User: The target is a bacterial phosphopantetheine-binding protein: RRALPAPDSDAYVSREYEAPQGEVEQLLAQLWAELLRVDQVGRHDNFFELGGHSLLAVTLIERMRQAGLSADVRVLFSQPTLAALGAAIGSGREVDVPVNRIVP

The starting minibinder is: GSSSSEEEEREERFELMIEVHEEREEVLYELLEDRGSSPEKIRRLMFKFDYLHAVLAQEFLDADPDEKDAVLDEFEEETERFFEWVERQ

The two are predicted to dock like this:
């Protein structure tokens, strides 16, 4: 509940927002903000709760791939928060090559 | 044509897929309501429908221009199969 003007609402807002962490989450936050027409995307925000349509999800995936990320819309539906999506993409970068897990 | 024209055509066709998706989504919701489906069942089946269409729309955007019509045919066929499956749920 962010309807907020109360002091409890301000405290609530502080606990919910965390800035994107790392290159992947920062890139995702930029793409989400552009597509969803929102000013700010925190790492715990859910794409579909921010107004993402199922087919806007496909546009997001296209933009992620153009930016060099290996992405599939199925992952977004399974991992719809910014942080979870970023982690799934980062860990999956080397999936086809099990010999190397360079992403932290 | 040109790269600008190709982008406009791609966006236009994708927009048409959105319109079909929204139209079919309304039909699905009404079908489930008319059957007395619980709110939880409706939410779950609507999410599955959205997932199906998102996957097929991704395939459309990924397809080469000469393959996009085949993906649109698949989009229609899979939508029909989904509704047939729902009728049995």
């Amino acid at each position: 509940r962010r309807a907020l003007p109360a002091p409890d609402s301000d405290a609530y807002v502080s606990r919910e927002y965390e800035a994107p962490q790392g290159e992947v989450e920062q890139l995702l936050a930029q793409l989400w903000a552009e597509l969803l027409r929102v000013d700010q995307v925190g790492r715990h925000d859910n794409f579909f709760e921010l107004g993402g349509h199922s087919l806007l999800a496909v546009t997001l995936i296209e933009r992620m791939r153009q930016a060099g990320l290996s992405a599939d819309v199925r992952v977004l539906f399974s991992q719809p928060t910014l942080a979870a999506l970023g982690a799934a993409i980062g860990s999956g970068r080397e999936v086809d090559v099990p010999v190397n897990r360079i992403v932290p | 044509g040109s790269s600008s024209s190709e982008e406009e055509e791609r966006e236009e066709r994708f927009e048409l897929m959105i319109e079909v998706h929204e139209e079919r989504e309304e039909v699905l919701y009404e079908l489930l309501e008319d059957r007395g489906s619980s709110p939880e069942k409706i939410r779950r089946l609507m999410f599955k429908f959205d997932y199906l269409h998102a996957v097929l729309a991704q395939e459309f955007l990924d397809a080469d221009p000469d393959e996009k019509d085949a993906v649109l045919d698949e989009f229609e066929e899979e939508t029909e199969r989904f509704f047939e499956w729902v009728e049995r749920q």

Where do they meet?

Model: Two binder helices cover a largely helical target surface, where nonpolar L55, V58, V73 and F77 lie among S54, E62, R65, D72 and R74. All structures and binding changes here are predicted, not measured.

User: Round 1 is R10F/F47D. In binder helix 1, R10 forms a salt bridge with target E62; in helix 2, F47 rests on target F77. What happens?

Model: The variant is a poorer predicted binder. Neither new residue keeps a steady contact, so either loss could be responsible.

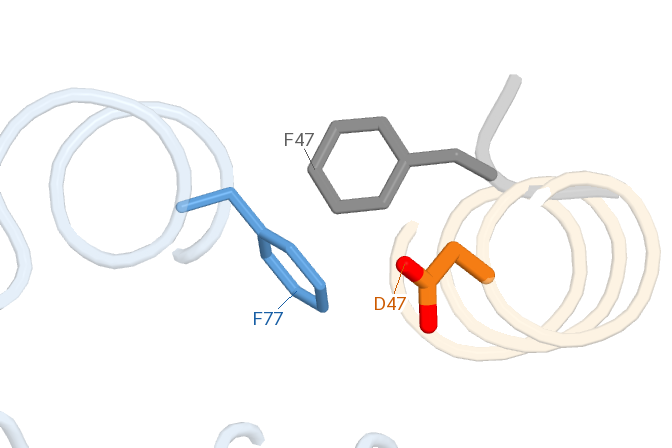
F47D beside target F77, with old side chains gray, new ones orange and target residues blue. Throughout, dashed lines are the polar contacts of just the one model drawn; the discussion ignores those that don't recur across predictions.

User: Round 2 is D50I/V55A in helix 2, where D50 meets target S54 and V55 meets target R74.

Model: It underperforms in silico. I50 reaches target H53, S54 and F77, but A55 only grazes target V73. The binder shifts and gives up contacts with target L55 and V58, which may outweigh the gains.

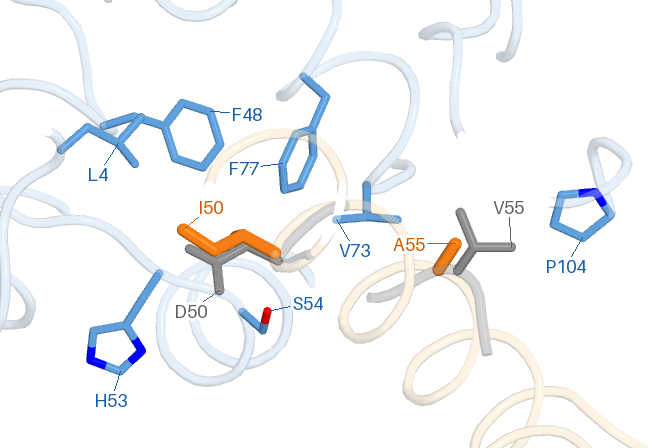
D50I/V55A near target H53, S54, V73 and F77, with the old binder overlaid on the new pose.

User: What about round 3, F47L/Q58W? F47 touches target F77, while Q58 in helix 2 hydrogen-bonds to target D72 and the V73 backbone.

Model: This is expected to be a much weaker binder. No reliable pose emerges; tryptophan may be too bulky, but the leucine could also contribute.

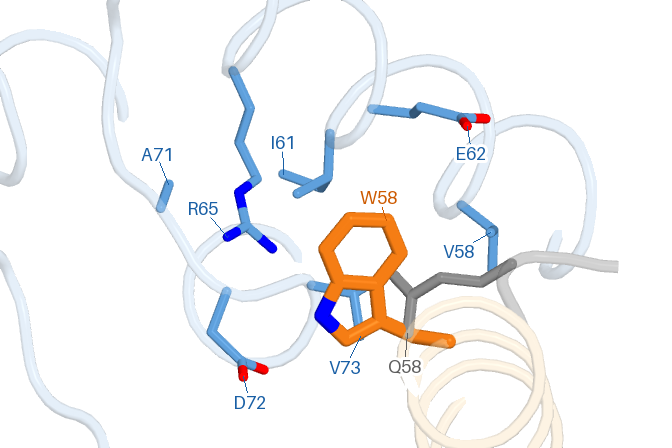
Q58W among target V58, I61, D72 and V73.

User: Round 4 is H21I. This helix 1 histidine hydrogen-bonds to target S54 and leans on target L55.

Model: It outperforms the start in silico and becomes the current lead. I21 only brushes target S54, while binder D50 gains contacts with target H53 and F77. Perhaps removing histidine lets helix 2 settle more closely.

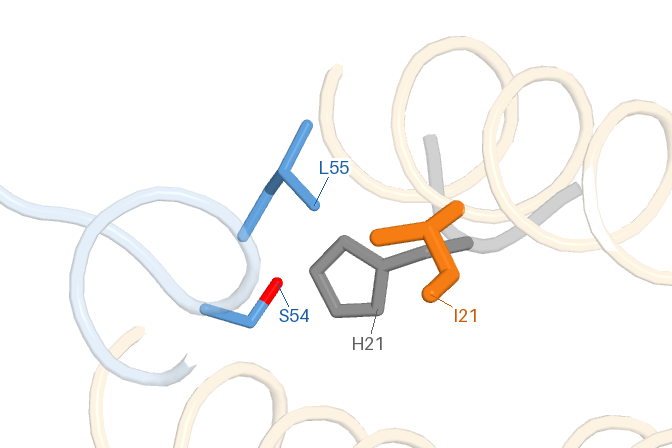
H21I beside target S54 and L55.

User: Round 5 is H53Q/Q58M in helix 2. Binder H53 skims target S54, and Q58 bonds to target D72 and V73.

Model: The score is about level, so the current lead stays. Q53 remains marginal, and M58 lies against target V58, I61 and V73, plausibly exchanging hydrogen bonds for comparable nonpolar contact.

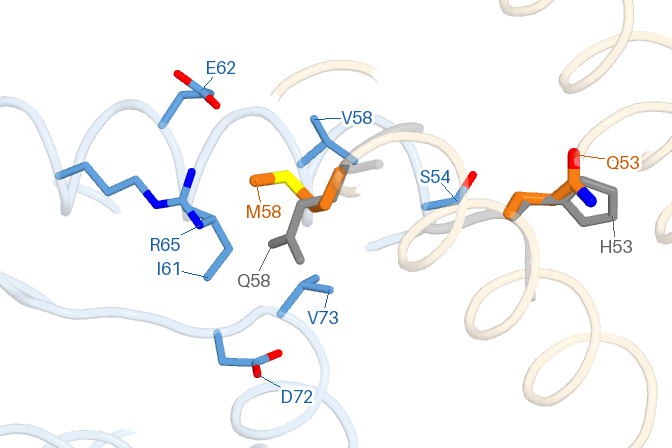
H53Q/Q58M with target S54, V58, I61, D72 and V73.

User: And round 6, E59W/D62Q? In helix 2, E59 hardly reaches target R74, while D62 pairs with target R65.

Model: It is inferior by the score. W59 merely grazes target V103, and Q62 makes little contact with R65. The lost charge pair is a likely cause, though it is not isolated.

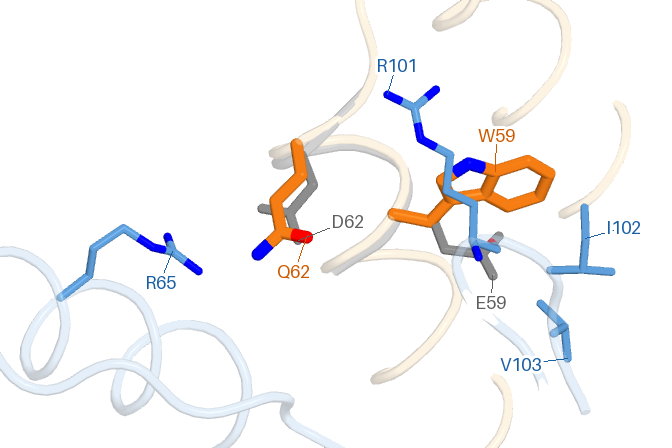
E59W/D62Q near target R65 and V103, with the old binder overlaid on the new pose.

User: Round 7 is E25K/E59M. E25 in helix 1 lightly touches target H53, as E59 does target R74.

Model: Predicted binding is essentially unchanged, and neither replacement is kept. K25 still skims H53 and M59 has no stable partner, suggesting both are peripheral here.

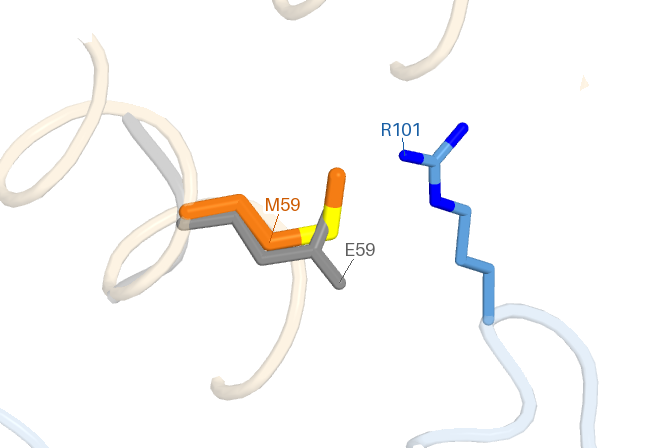
E59M near target R101, with the old binder overlaid on the new pose.

User: Round 8, E25I/Q58G, replaces that glutamate near target H53 and the glutamine bonded to target D72 and V73.

Model: The result is a far poorer predicted binder, without a dependable pose. Glycine removes an interface side chain and tends to destabilize helices, although I25 may share the blame.

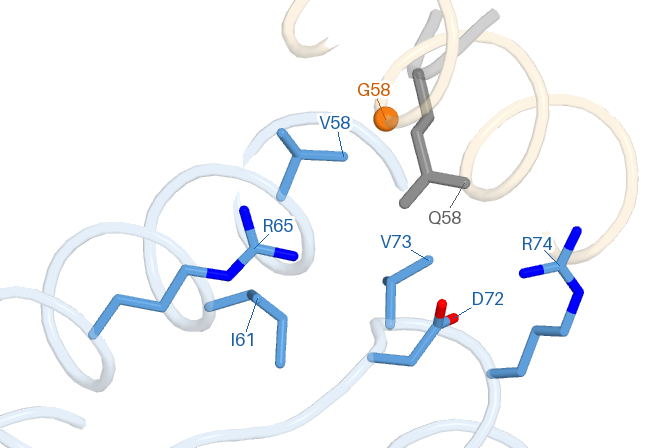
Q58G among target V58, I61, D72 and V73.

User: Round 9 is A54Y. This helix 2 alanine sits against target S54, V73 and F77.

Model: It underperforms heavily in silico, and its placement is uncertain. The space that holds a methyl group probably cannot take an aromatic ring.

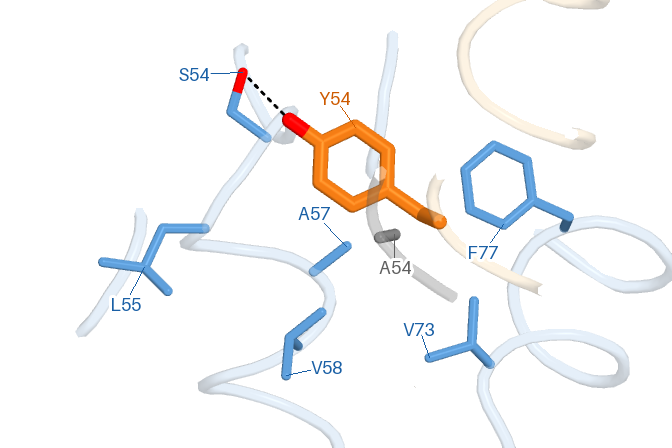
A54Y among target S54, A57, V73 and F77.

User: How does round 10, F47Y/Q58M, fare? F47 now touches target F48 and F77; Q58 still bonds to target D72 and V73.

Model: It is expected to be a stronger binder, and both replacements join H21I in the current lead. Y47 keeps its aromatic neighbors and adds a hydrogen bond to the target F77 backbone. M58 covers target V58, I61 and V73. Since the earlier pair containing Q58M is neutral, tyrosine's hydroxyl may be the difference, but no variant tests it alone.

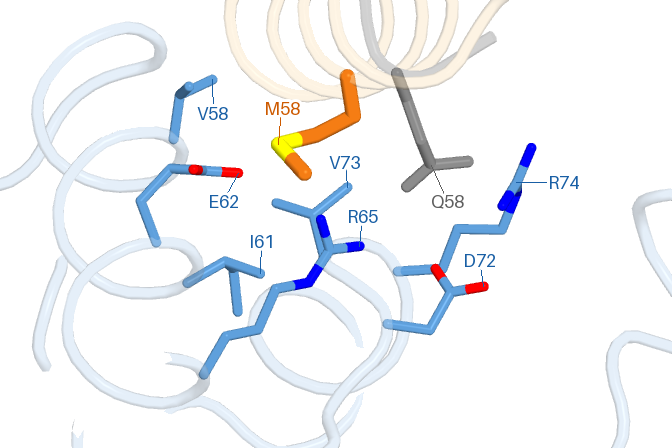
Q58M among target V58, I61, D72 and V73.

User: Round 11 is I21T/L61F. In the current lead, I21 contacts target L55, and L61 in helix 2 contacts target E62.

Model: By the score, it is far inferior. T21 has no lasting contact, and F61 meets target V58 instead. Lost nonpolar cover on L55 or the ring's bulk could explain it.

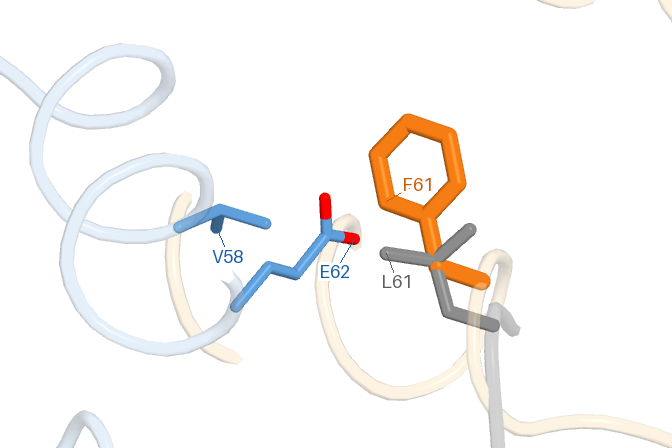
L61F beside target V58 and E62.

User: Round 12 is E26D/Y51V. E26 in helix 1 has no steady partner; Y51 in helix 2 lies against target R74 and F77.

Model: A much weaker binder is expected, with no trustworthy pose. Valine probably cannot span the surface tyrosine covers, and both new residues favor helices less.

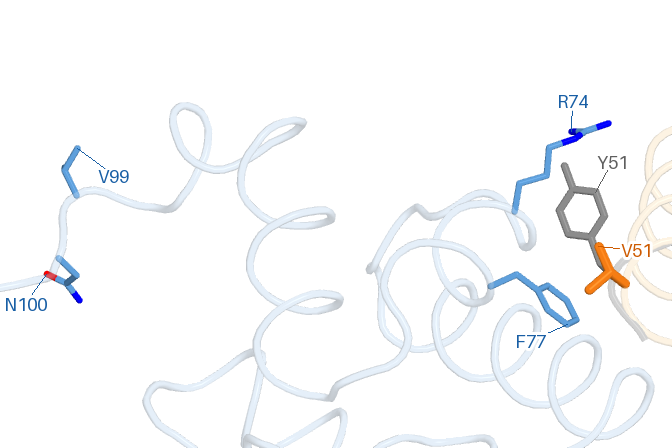
Y51V beside target R74 and F77.

User: Round 13 is E25D/A54S. E25 brushes target R1 and H53, while A54 nestles against target S54 and F77.

Model: This pair underperforms by a wide margin in silico. D25 loses contact, the new serine hydrogen-bonds to the backbone of target S54, and the pose moves. Burying a hydroxyl may cost more than that bond returns, though aspartate could also matter.

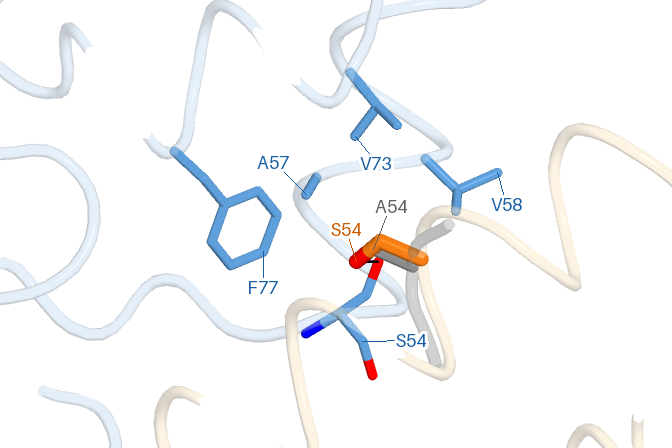
A54S among target S54, V73 and F77.

User: Round 14 is A54V alone, at that same spot against target S54 and F77.

Model: It is a much poorer predicted binder and cannot be placed confidently. Even a small branched side chain seems too large here.

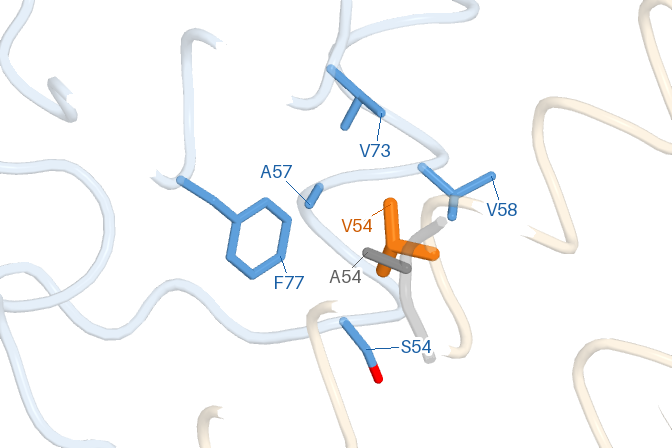
A54V among target S54, A57, V73 and F77.

User: Round 15 is V55A alone, shortening the valine that touches target R74.

Model: It is markedly inferior by the score. A55 still meets R74, and small changes elsewhere do not clearly explain so large a drop.

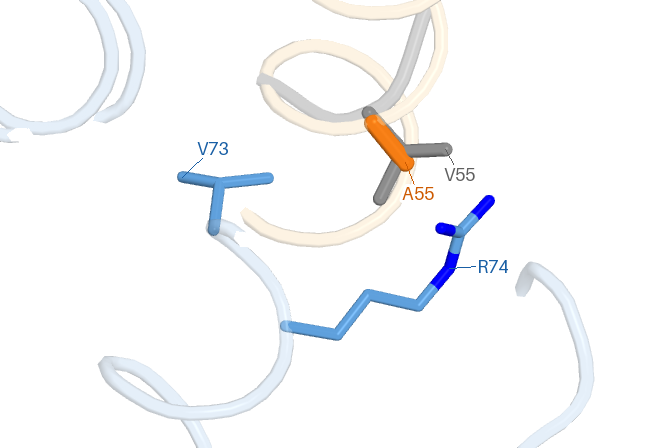
V55A beside target V73 and R74.

User: Round 16 is E25S/Y29M in helix 1. E25 skims target R1 and H53, and Y29 scarcely reaches target A3.

Model: This is a better predicted binder and becomes the current lead. S25 hydrogen-bonds to target R1, and M29 lies along target R2 and L4. Binder E33 gains a salt bridge with target R2, while binder P39 and I42 meet target P5. Together, the replacements seem to accommodate the target's N-terminal loop.

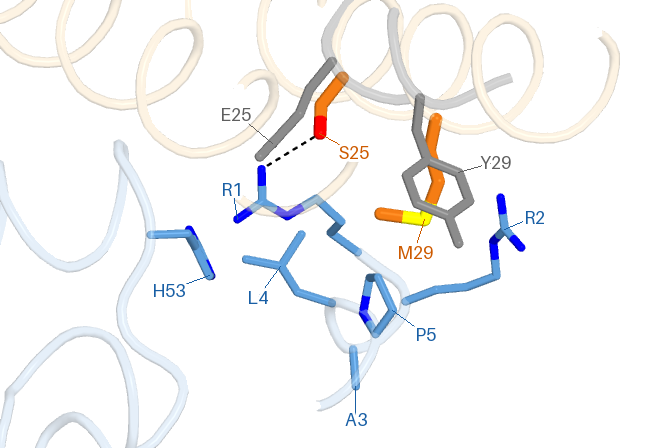
E25S/Y29M beside target R1, R2, A3, L4, P5 and H53.

User: Which design comes out best?

Model: The one carrying H21I/E25S/Y29M/F47Y/Q58M, a far better predicted binder than the start, with a confidently modelled interface: GSSSSEEEEREERFELMIEVIEERSEVLMELLEDRGSSPEKIRRLMYKFDYLHAVLAMEFLDADPDEKDAVLDEFEEETERFFEWVERQ

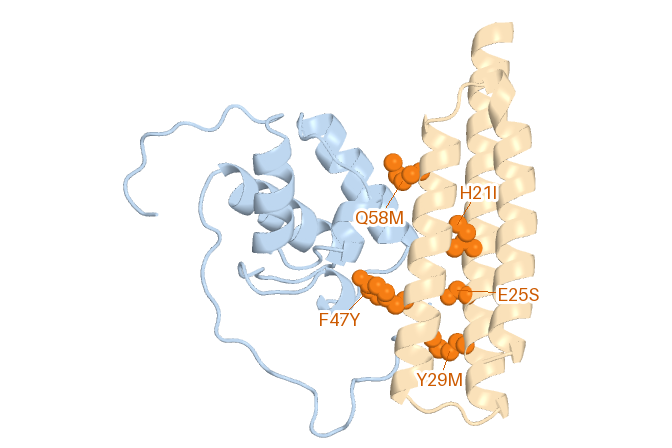
The final complex, with the target pale blue, the binder pale orange and changed side chains as orange spheres.

User: What does this target want from a binder?

Model: The predictions favor a closely fitted helix 2: tiny A54 against target S54 and F77, aromatic Y47 and Y51 around F77, and V55 against target R74. Binder position 58 accepts methionine or glutamine, and acidic D62 suits target R65. On helix 1, they favor nonpolar I21 near target L55, with S25 and M29 together along the target's N-terminal loop.

They disfavor enlarging binder A54 or trimming V55. Evidence from paired replacements, which is less certain, also argues against serine at 54, threonine at 21, glycine or tryptophan at 58, removing the rings at 47 or 51, and neutralizing D62.